Target, a YdhG-like domain-containing protein from Propionibacteriaceae: MAENKPQTVDEYVESVPAASREHFDELRRLARESLPAATEVLGYGILGYQVPGRKGRAYISGWRDHVAIYPIPGDDELAAELAPFQRGKGTLWFTLTEPLPAELIRRTLRALLG

Starting antibody Fv: VH: QVQLVQSGAEVKKPGSSVKVSCKASGYTYDDYFFSWVRQAPGQGLEYLGIILLYNGITNYNEKFKGRVTITADKSTSTAYMELSSLRSEDTAVYYCARHGPNGSPDDDDSAVWGQGTMVTVSS VL: DVVMTQSPLSLPVTLGQPASISCRSSQSLLDGNTLAYLYWFQQRPGQSPRRLIYEISDRDSGVPDRFSGSGSGTDFTLKISRVEAEDVGVYYCMQRDIWSWTFGQGTKLEIK

Predicted starting complex, target first:
């Protein structure tokens, strides 16, 4: 019974909507592949990645109509390539009706934490 | 065009409970948040809690945990806030707001608030 | 957990003059470890709150150009370049993450 915001990674992953399950699982696989030194943590009630001993985190989330990565990487050229997916000041938004741009996402995740 | 319509004003006795409804009408979806905020006369805005309509997951301000219960009926796009063990200091206007996740396209231009529900607690 | 502190709490201003309201967060917003954003609300006398500024600096539809938001880290500012009579009311900053909202105390703007 999901009456409170997720308190663990497993609780969050279980809460991801069925509609975004496939995209979210792919995004999670890309994160694990791109960030082999990172651990999965819960932050802001969603799935985060951090490397022990390093500052910073990357986050991924699944919603009914999209999946997301947070934050925007600081590299100006990569940020420009990511502009079509940017929503607001810190969100990369990916529609469920298109395949994930896997290589761009790998580069993004490595730039955030790699 | 989404509108949030809240239930009418209520007068309650101390120790009782109140349940305020917030119905989204117009063009709506079932995967948004509803947040509840109150304002006592002459005071500032105070957050009570939030629910994700899609799956019923909630989070509450610790000040009200144990007294506030937020629920939703996604078939009617309606959120409810129930406050129990009412005290005179719970006299306030109670607002609901509907919104998307941080940074979603649906949050950028579309924060929507209900008209407010006055709850008066007096003996 | 997060505390939002506004300054000043009362702001008398002469018509046509600029106004500035400060908001401080107890934790940094939009850094590499936080996923939280800053908003500004206006509440005119007798009305519901109205969102003015979302995500620090972006004006909502229909908000006049004289309102601007700025800041980063823990320090944020709402500016009104030239105060008009309809600007009377209480202004709130609010931080928001996915699961929670935190309001500042409010700043009451009055015409001298």
């Amino acid at each position: 019974m999901a009456e409170n915001k997720p308190q663990t990674v497993d609780e969050y992953v279980e809460s991801v909507p069925a509609a975004s399950r496939e995209h979210f699982d792919e995004l999670r696989r890309l994160a694990r592949e791109s960030l082999p030194a990172a651990t999965e943590v819960l932050g802001y009630g969603i799935l985060g990645y951090q490397v022990p001993g390093r500052k910073g985190r990357a986050y991924i989330s699944g919603w009914r109509d999209h999946v997301a990565i947070y934050p925007i990487p600081g590299d100006d050229e990569l940020a420009a390539e990511l502009a079509p997916f940017q929503r607001g000041k810190g969100t990369l938004w990916f529609t469920l009706t298109e395949p994930l741009p896997a290589e761009l996402i790998r580069r993004t995740l490595r730039a955030l934490l790699g | 065009q989404v509108q949030l319509v809240q239930s009418g004003a209520e007068v309650k006795k101390p120790g009782s409970s109140v349940k305020v409804s917030c119905k989204a009408s117009g063009y709506t979806y079932d995967d948004y948040f509803f947040s509840w905020v109150r304002q006592a006369p002459g005071q500032g805005l105070e957050y009570l809690g939030i629910i994700l309509l899609y799956n019923g997951i909630t989070n509450y301000n610790e000040k009200f945990k144990g007294r506030v219960t937020i629920t939703a009926d996604k078939s009617t796009s309606t959120a409810y806030m129930e406050l129990s063990s009412l005290r005179s200091e719970d006299t306030a206007v109670y607002y609901c707001a509907r919104h998307g996740p941080n940074g979603s396209p649906d949050d950028d231009d579309s924060a929507v608030w209900g008209q407010g529900t006055m709850v008066t607690v007096s003996s | 957990d997060v505390v939002m502190t506004q300054s000043p709490l009362s702001l008398p201003v002469t018509l046509g003059q600029p106004a500035s309201i400060s908001c401080r967060s107890s934790q940094s917003l939009l850094d590499g470890n936080t996923l939280a954003y800053l908003y500004w609300f206006q509440q005119r006398p007798g009305q519901s709150p109205r969102r003015l500024i979302y995500e620090i600096s972006d004006r909502d539809s229909g908000v006049p150009d004289r309102f601007s938001g700025s800041g980063s880290g823990t320090d944020f500012t709402l500016k009104i370049s030239r105060v008009e009579a309809e600007d009377v009311g209480v202004y709130y900053c609010m931080q928001r993450d996915i699961w929670s909202w935190t309001f500042g105390q409010g700043t009451k703007l009055e015409i001298k």

The site consisted mostly of target loops. Below, H: and L: mark the antibody's heavy and light chains, target residues have no prefix, and numbering is sequential along each chain. All structures and binding outcomes were computed, and none was tested by experiment.

At the start, CDR-H2 ran along the target's N-terminal segment, where H:T58 paired backbone to backbone with E3 and K5. H:F33, H:P101 and L:I98 gathered around W63, and H:D30 formed a salt bridge with R64. CDR-L1 lay against Y44 and Y70, while CDR-L2 met K89 through L:E55, L:S57 and L:D58.

The first step, H:P101→L in CDR-H3, was a predicted loss against the starting design. Proline had rested on W63, whereas leucine found no lasting partner. The binder shifted, and the backbone hydrogen bond from L:L35 to Y44 disappeared. The rigid proline ring may have shaped the loop as well as touching the tryptophan.

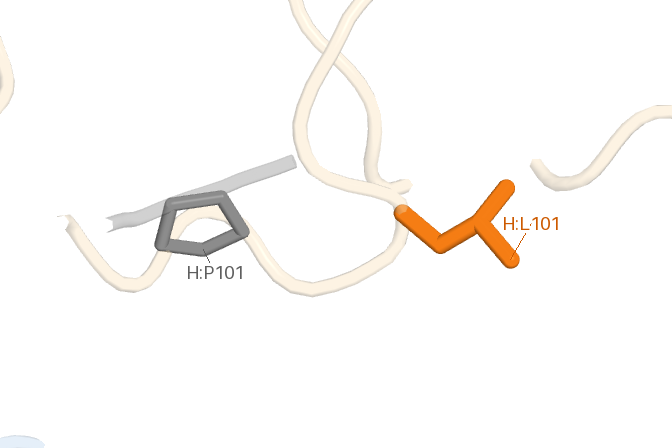
H:P101→L, with the old binder overlaid on the new pose and no target residue near enough to draw; close-ups show old side chains in gray, new ones in orange and target residues in blue. The close-ups each come from a single predicted structure, whose polar contacts are dashed; a bond that most other predictions lack is treated as absent in the text.

With H:S104→Y, also in CDR-H3, predicted affinity increased, and this design became the incumbent. Serine had made no consistent contact. Tyrosine hydrogen-bonded to H66 and packed against H66, T91 and W93, suggesting that its ring filled space serine could not reach. Backbone hydrogen bonds also appeared from H:G103 to T91 and from L:E55 to K89, and H:I57 met E3.

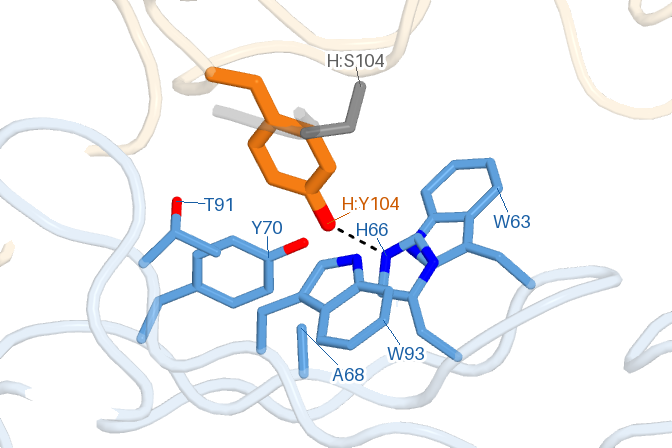
H:S104→Y with target residues W63, H66, A68, Y70, T91 and W93.

L:L35→M in CDR-L1 was computed to be unfavorable and was dropped. Leucine had touched Y44, Y59 and Y70, but methionine kept only Y70. The contacts of H:I57 with E3 and H:G103 with T91 also lapsed. Branched leucine seemed to fit this tyrosine cluster more closely than a flexible, unbranched chain.

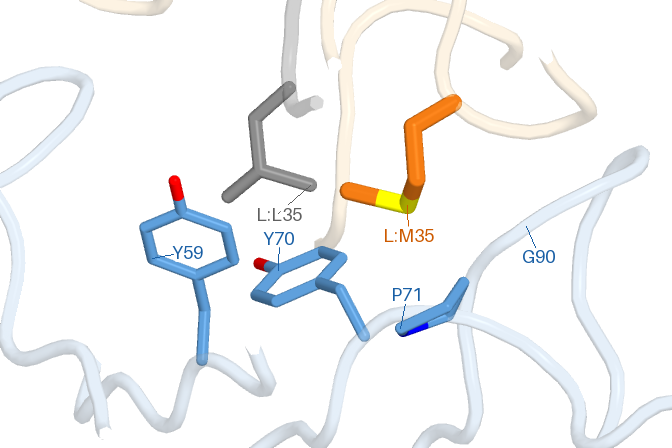
L:L35→M near Y59, Y70, P71 and G90, with the old binder overlaid on the new pose.

In CDR-L2, L:E55→S gave a poorer predicted binder, so glutamate stayed. It had packed against K89 and hydrogen-bonded to its backbone, while serine, probably too short to do the same, only grazed that lysine. As the binder moved, H:Y104 traded H66 and W93 for Y70 and G90, and H:N102 replaced H:G103 in bonding to T91.

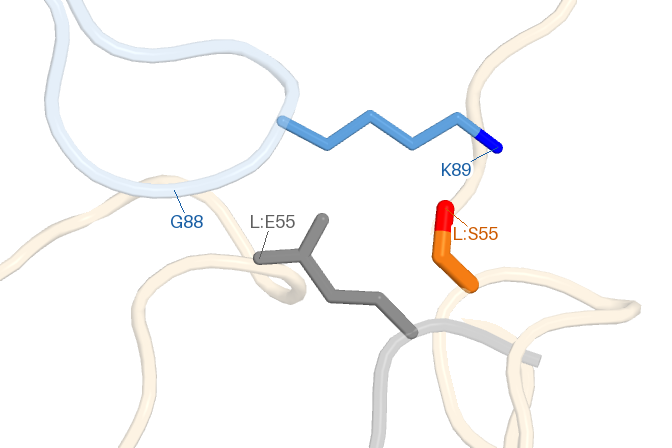
L:E55→S beside target residues G88 and K89.

Pairing L:L35→K with L:I98→L in CDR-L3 left predicted affinity about unchanged, and neither was kept. Lysine gave up the tyrosine packing but made a backbone hydrogen bond to Y44. The new leucine retained W63, exchanged I46 for G45 and paired its backbone with that of Y44. The pose changed too: H:D31 gained contacts with W63 and R64, while heavy-chain contacts with E3 and T91 were lost. Gains and losses may have offset each other.

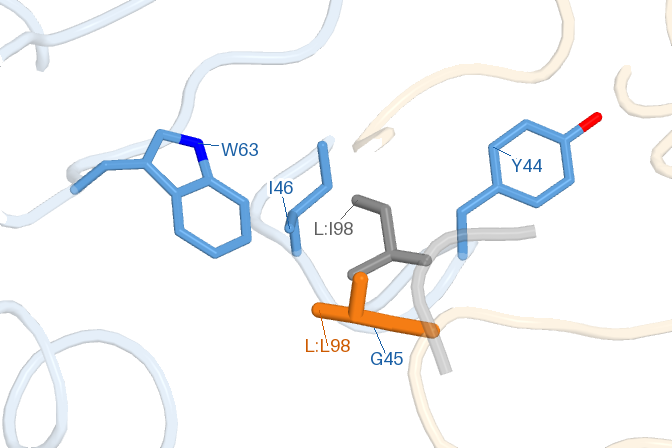
L:I98→L among target residues Y44, G45, I46 and W63.

L:N33→D and L:T34→F, made together in CDR-L1, were expected to hurt binding badly and were discarded. The original residues had only brushed the target in the incumbent. Aspartate now packed against Y44 and hydrogen-bonded to it, and phenylalanine reached P71. However, the backbone bonds from H:G103 to T91 and from L:E55 to K89 were lost. Partly burying a charge may also have been costly, but neither substitution could be blamed alone.

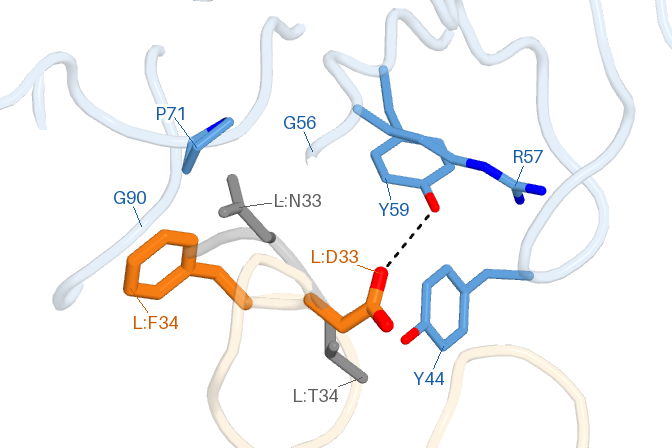
L:N33→D and L:T34→F with Y44, G56, R57, Y59, P71 and G90.

The next step combined H:N102→P and H:P105→Y in CDR-H3 for a predicted gain, and both entered the incumbent. H:N102 had been in marginal contact with T91, and its replacement had no regular partner. H:P105 had lain against R87 and G88, whereas tyrosine touched just G88. These contacts did not explain the gain. Relocating the proline might have favored a useful loop shape, though the two effects were not separated.

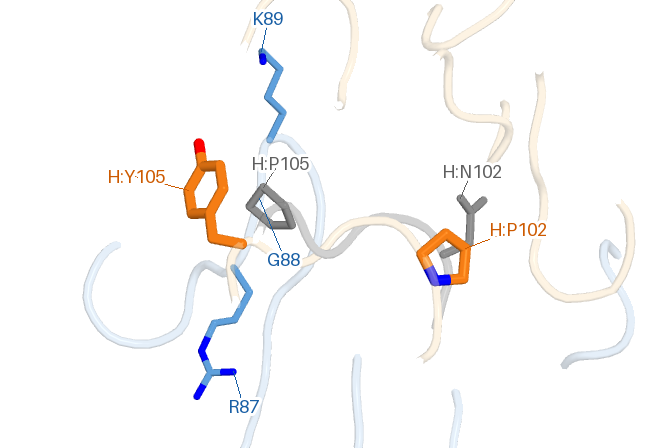
H:N102→P and H:P105→Y with target residues R87, G88 and K89.

Predicted affinity decreased sharply with L:E55→R, which was rejected. Glutamate's packing against G88 and hydrogen bonds with K89 gave way to glancing contact with K89, G90 and T91. The binder shifted, bringing L:D58 against K89 and taking H:Y105 off G88. Beyond the lost bonds, a positive charge probably sat poorly beside the lysine.

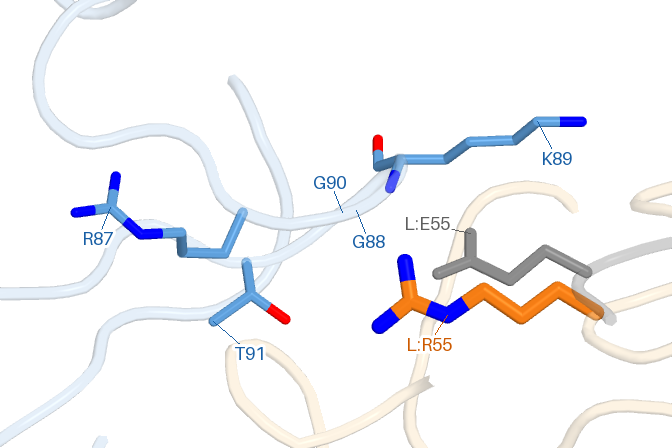
L:E55→R alongside the target loop from R87 to T91.

H:Y54→S in CDR-H2, together with the reversion H:Y104→S, produced a large predicted loss, so both tyrosines remained. H:Y54 had covered P17 and R64, and H:Y104 had covered H66 and W93. The serines merely skimmed R64 and R87, respectively, and H:Y105 lost G88. This agreed with the earlier result for H:Y104 but left the contribution of H:Y54 uncertain.

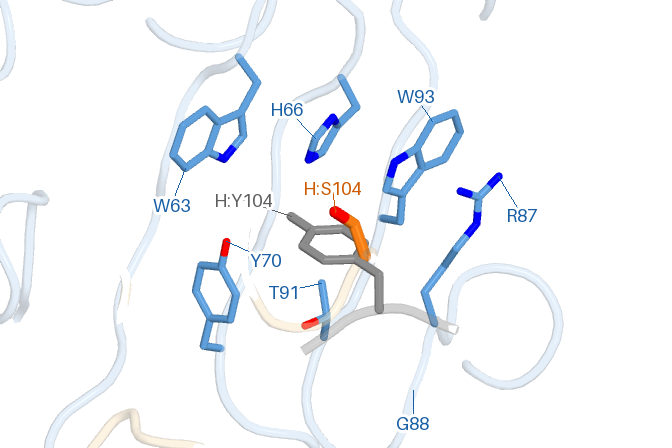
H:Y104→S with W63, H66, Y70, R87, G88, T91 and W93.

H:F33→M in CDR-H1 plus H:G56→A in CDR-H2 made a much poorer predicted binder, and the incumbent stood. Methionine still touched W63, as phenylalanine had, and alanine lost only glycine's faint contact with A2 and E3. Such small contact changes did not account for the result. Loss of aromatic packing or of glycine's backbone freedom could have contributed.

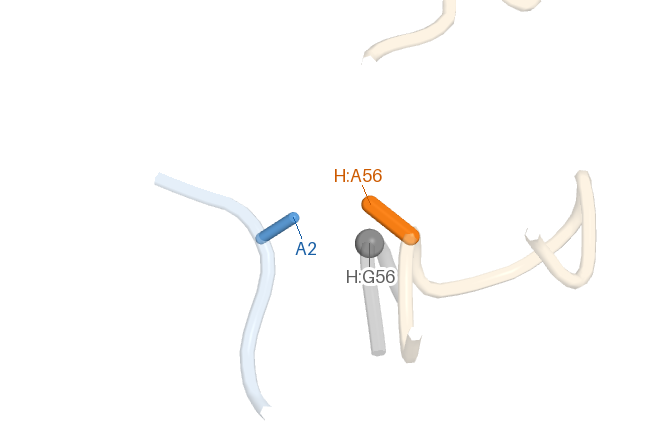
H:G56→A near target residue A2.

The CDR-H2 substitutions H:T58→A and H:N59→D were jointly computed to be strongly unfavorable and were not retained. Alanine preserved the backbone pairing with E3 and K5 but lacked the hydroxyl that had bonded to the backbone of E3. Aspartate stayed against K5 and added a salt bridge. Elsewhere, L:G32 gained a backbone bond with R57, and L:E55 lost one with K89. The new charge pair apparently could not make up for what was given up.

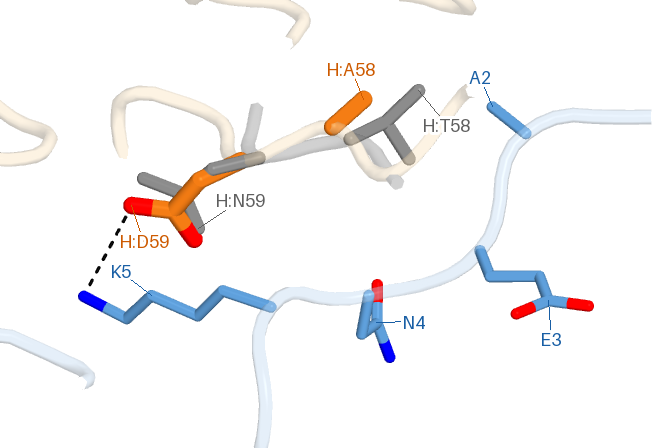
H:T58→A and H:N59→D beside A2, E3, N4 and K5.

L:E55→T was expected to hurt considerably and was set aside. Threonine kept none of glutamate's contacts with G88 and K89, and H:Y105 again came off G88. Since neutral and positive replacements had all fared worse, this position probably depended on glutamate's combination of reach and a hydrogen-bond-accepting carboxylate.

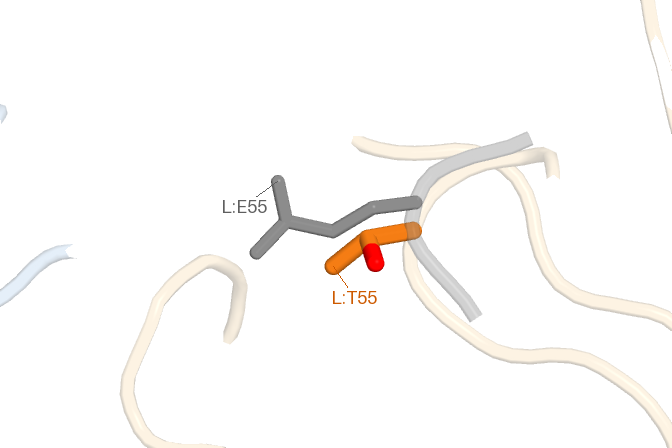
L:E55→T, with the old binder overlaid on the new pose and no target residue within drawing range.

H:I57→L in CDR-H2 was expected to help and was carried forward. Isoleucine had leaned on K5, whereas leucine lay against E3, N4 and P6. Moving the branch point outward apparently let a side chain of the same size fit more of the N-terminal segment.

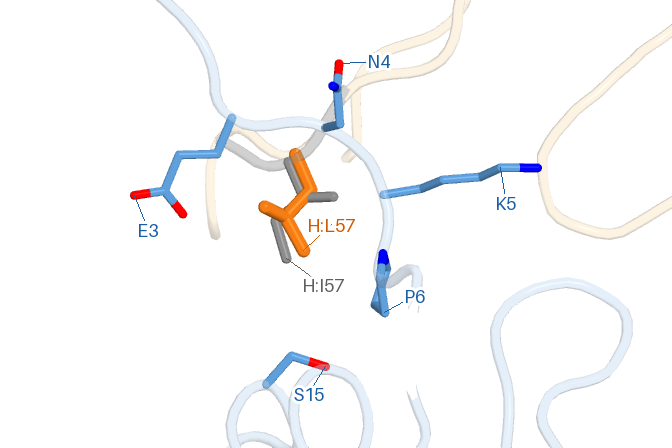
H:I57→L with target residues E3, N4, K5, P6 and S15.

Nearby, H:N59→Y decreased predicted affinity steeply, and asparagine was kept. Both residues packed against K5, but with tyrosine H:L57 lost E3 and H:T58 lost its side-chain bond to the E3 backbone. New contacts of H:Y29 with R64 and H:T69 with M1 did not compensate. The ring may have disturbed the fit of its neighbors.

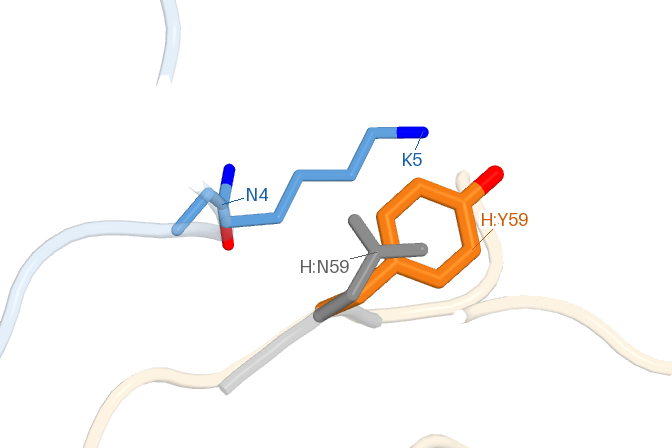
H:N59→Y beside target residues N4 and K5.

The best design overall carried H:I57→L, H:N102→P, H:S104→Y and H:P105→Y, with the light chain unchanged. It was a far better predicted binder than the start, and its interface was modeled with confidence.

Final design: VH: QVQLVQSGAEVKKPGSSVKVSCKASGYTYDDYFFSWVRQAPGQGLEYLGIILLYNGLTNYNEKFKGRVTITADKSTSTAYMELSSLRSEDTAVYYCARHGPPGYYDDDDSAVWGQGTMVTVSS VL: DVVMTQSPLSLPVTLGQPASISCRSSQSLLDGNTLAYLYWFQQRPGQSPRRLIYEISDRDSGVPDRFSGSGSGTDFTLKISRVEAEDVGVYYCMQRDIWSWTFGQGTKLEIK

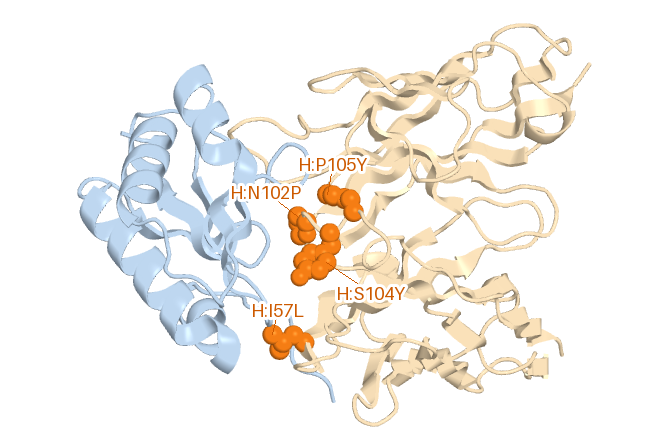
The whole final complex, with the target in pale blue, the binder in pale orange and side chains that differ from the start as orange spheres.

For this target, the predictions favored a large aromatic residue at H:104 and leucine at H:57, the two gains traced to single substitutions. In the final complex, H:Y104 lay against H66 and hydrogen-bonded to D65, while H:L57 fitted the N-terminal segment beside the hydrogen-bonding H:T58 and the small, neutral H:N59. H:P102 and H:Y105 were supported only as a pair.

The models also favored keeping glutamate at L:55 for the K89 loop, proline at H:101 against W63 and leucine at L:35 among Y44, Y59 and Y70, although lysine there was tolerated alongside L:I98→L. The aromatics H:F33 on W63 and H:Y54 on P17 and R64 looked worth preserving, on evidence from paired substitutions only. The predictions argued against short or positive residues at L:55, tyrosine at H:59, and changes that added a local contact while giving up hydrogen bonds to E3 or K89.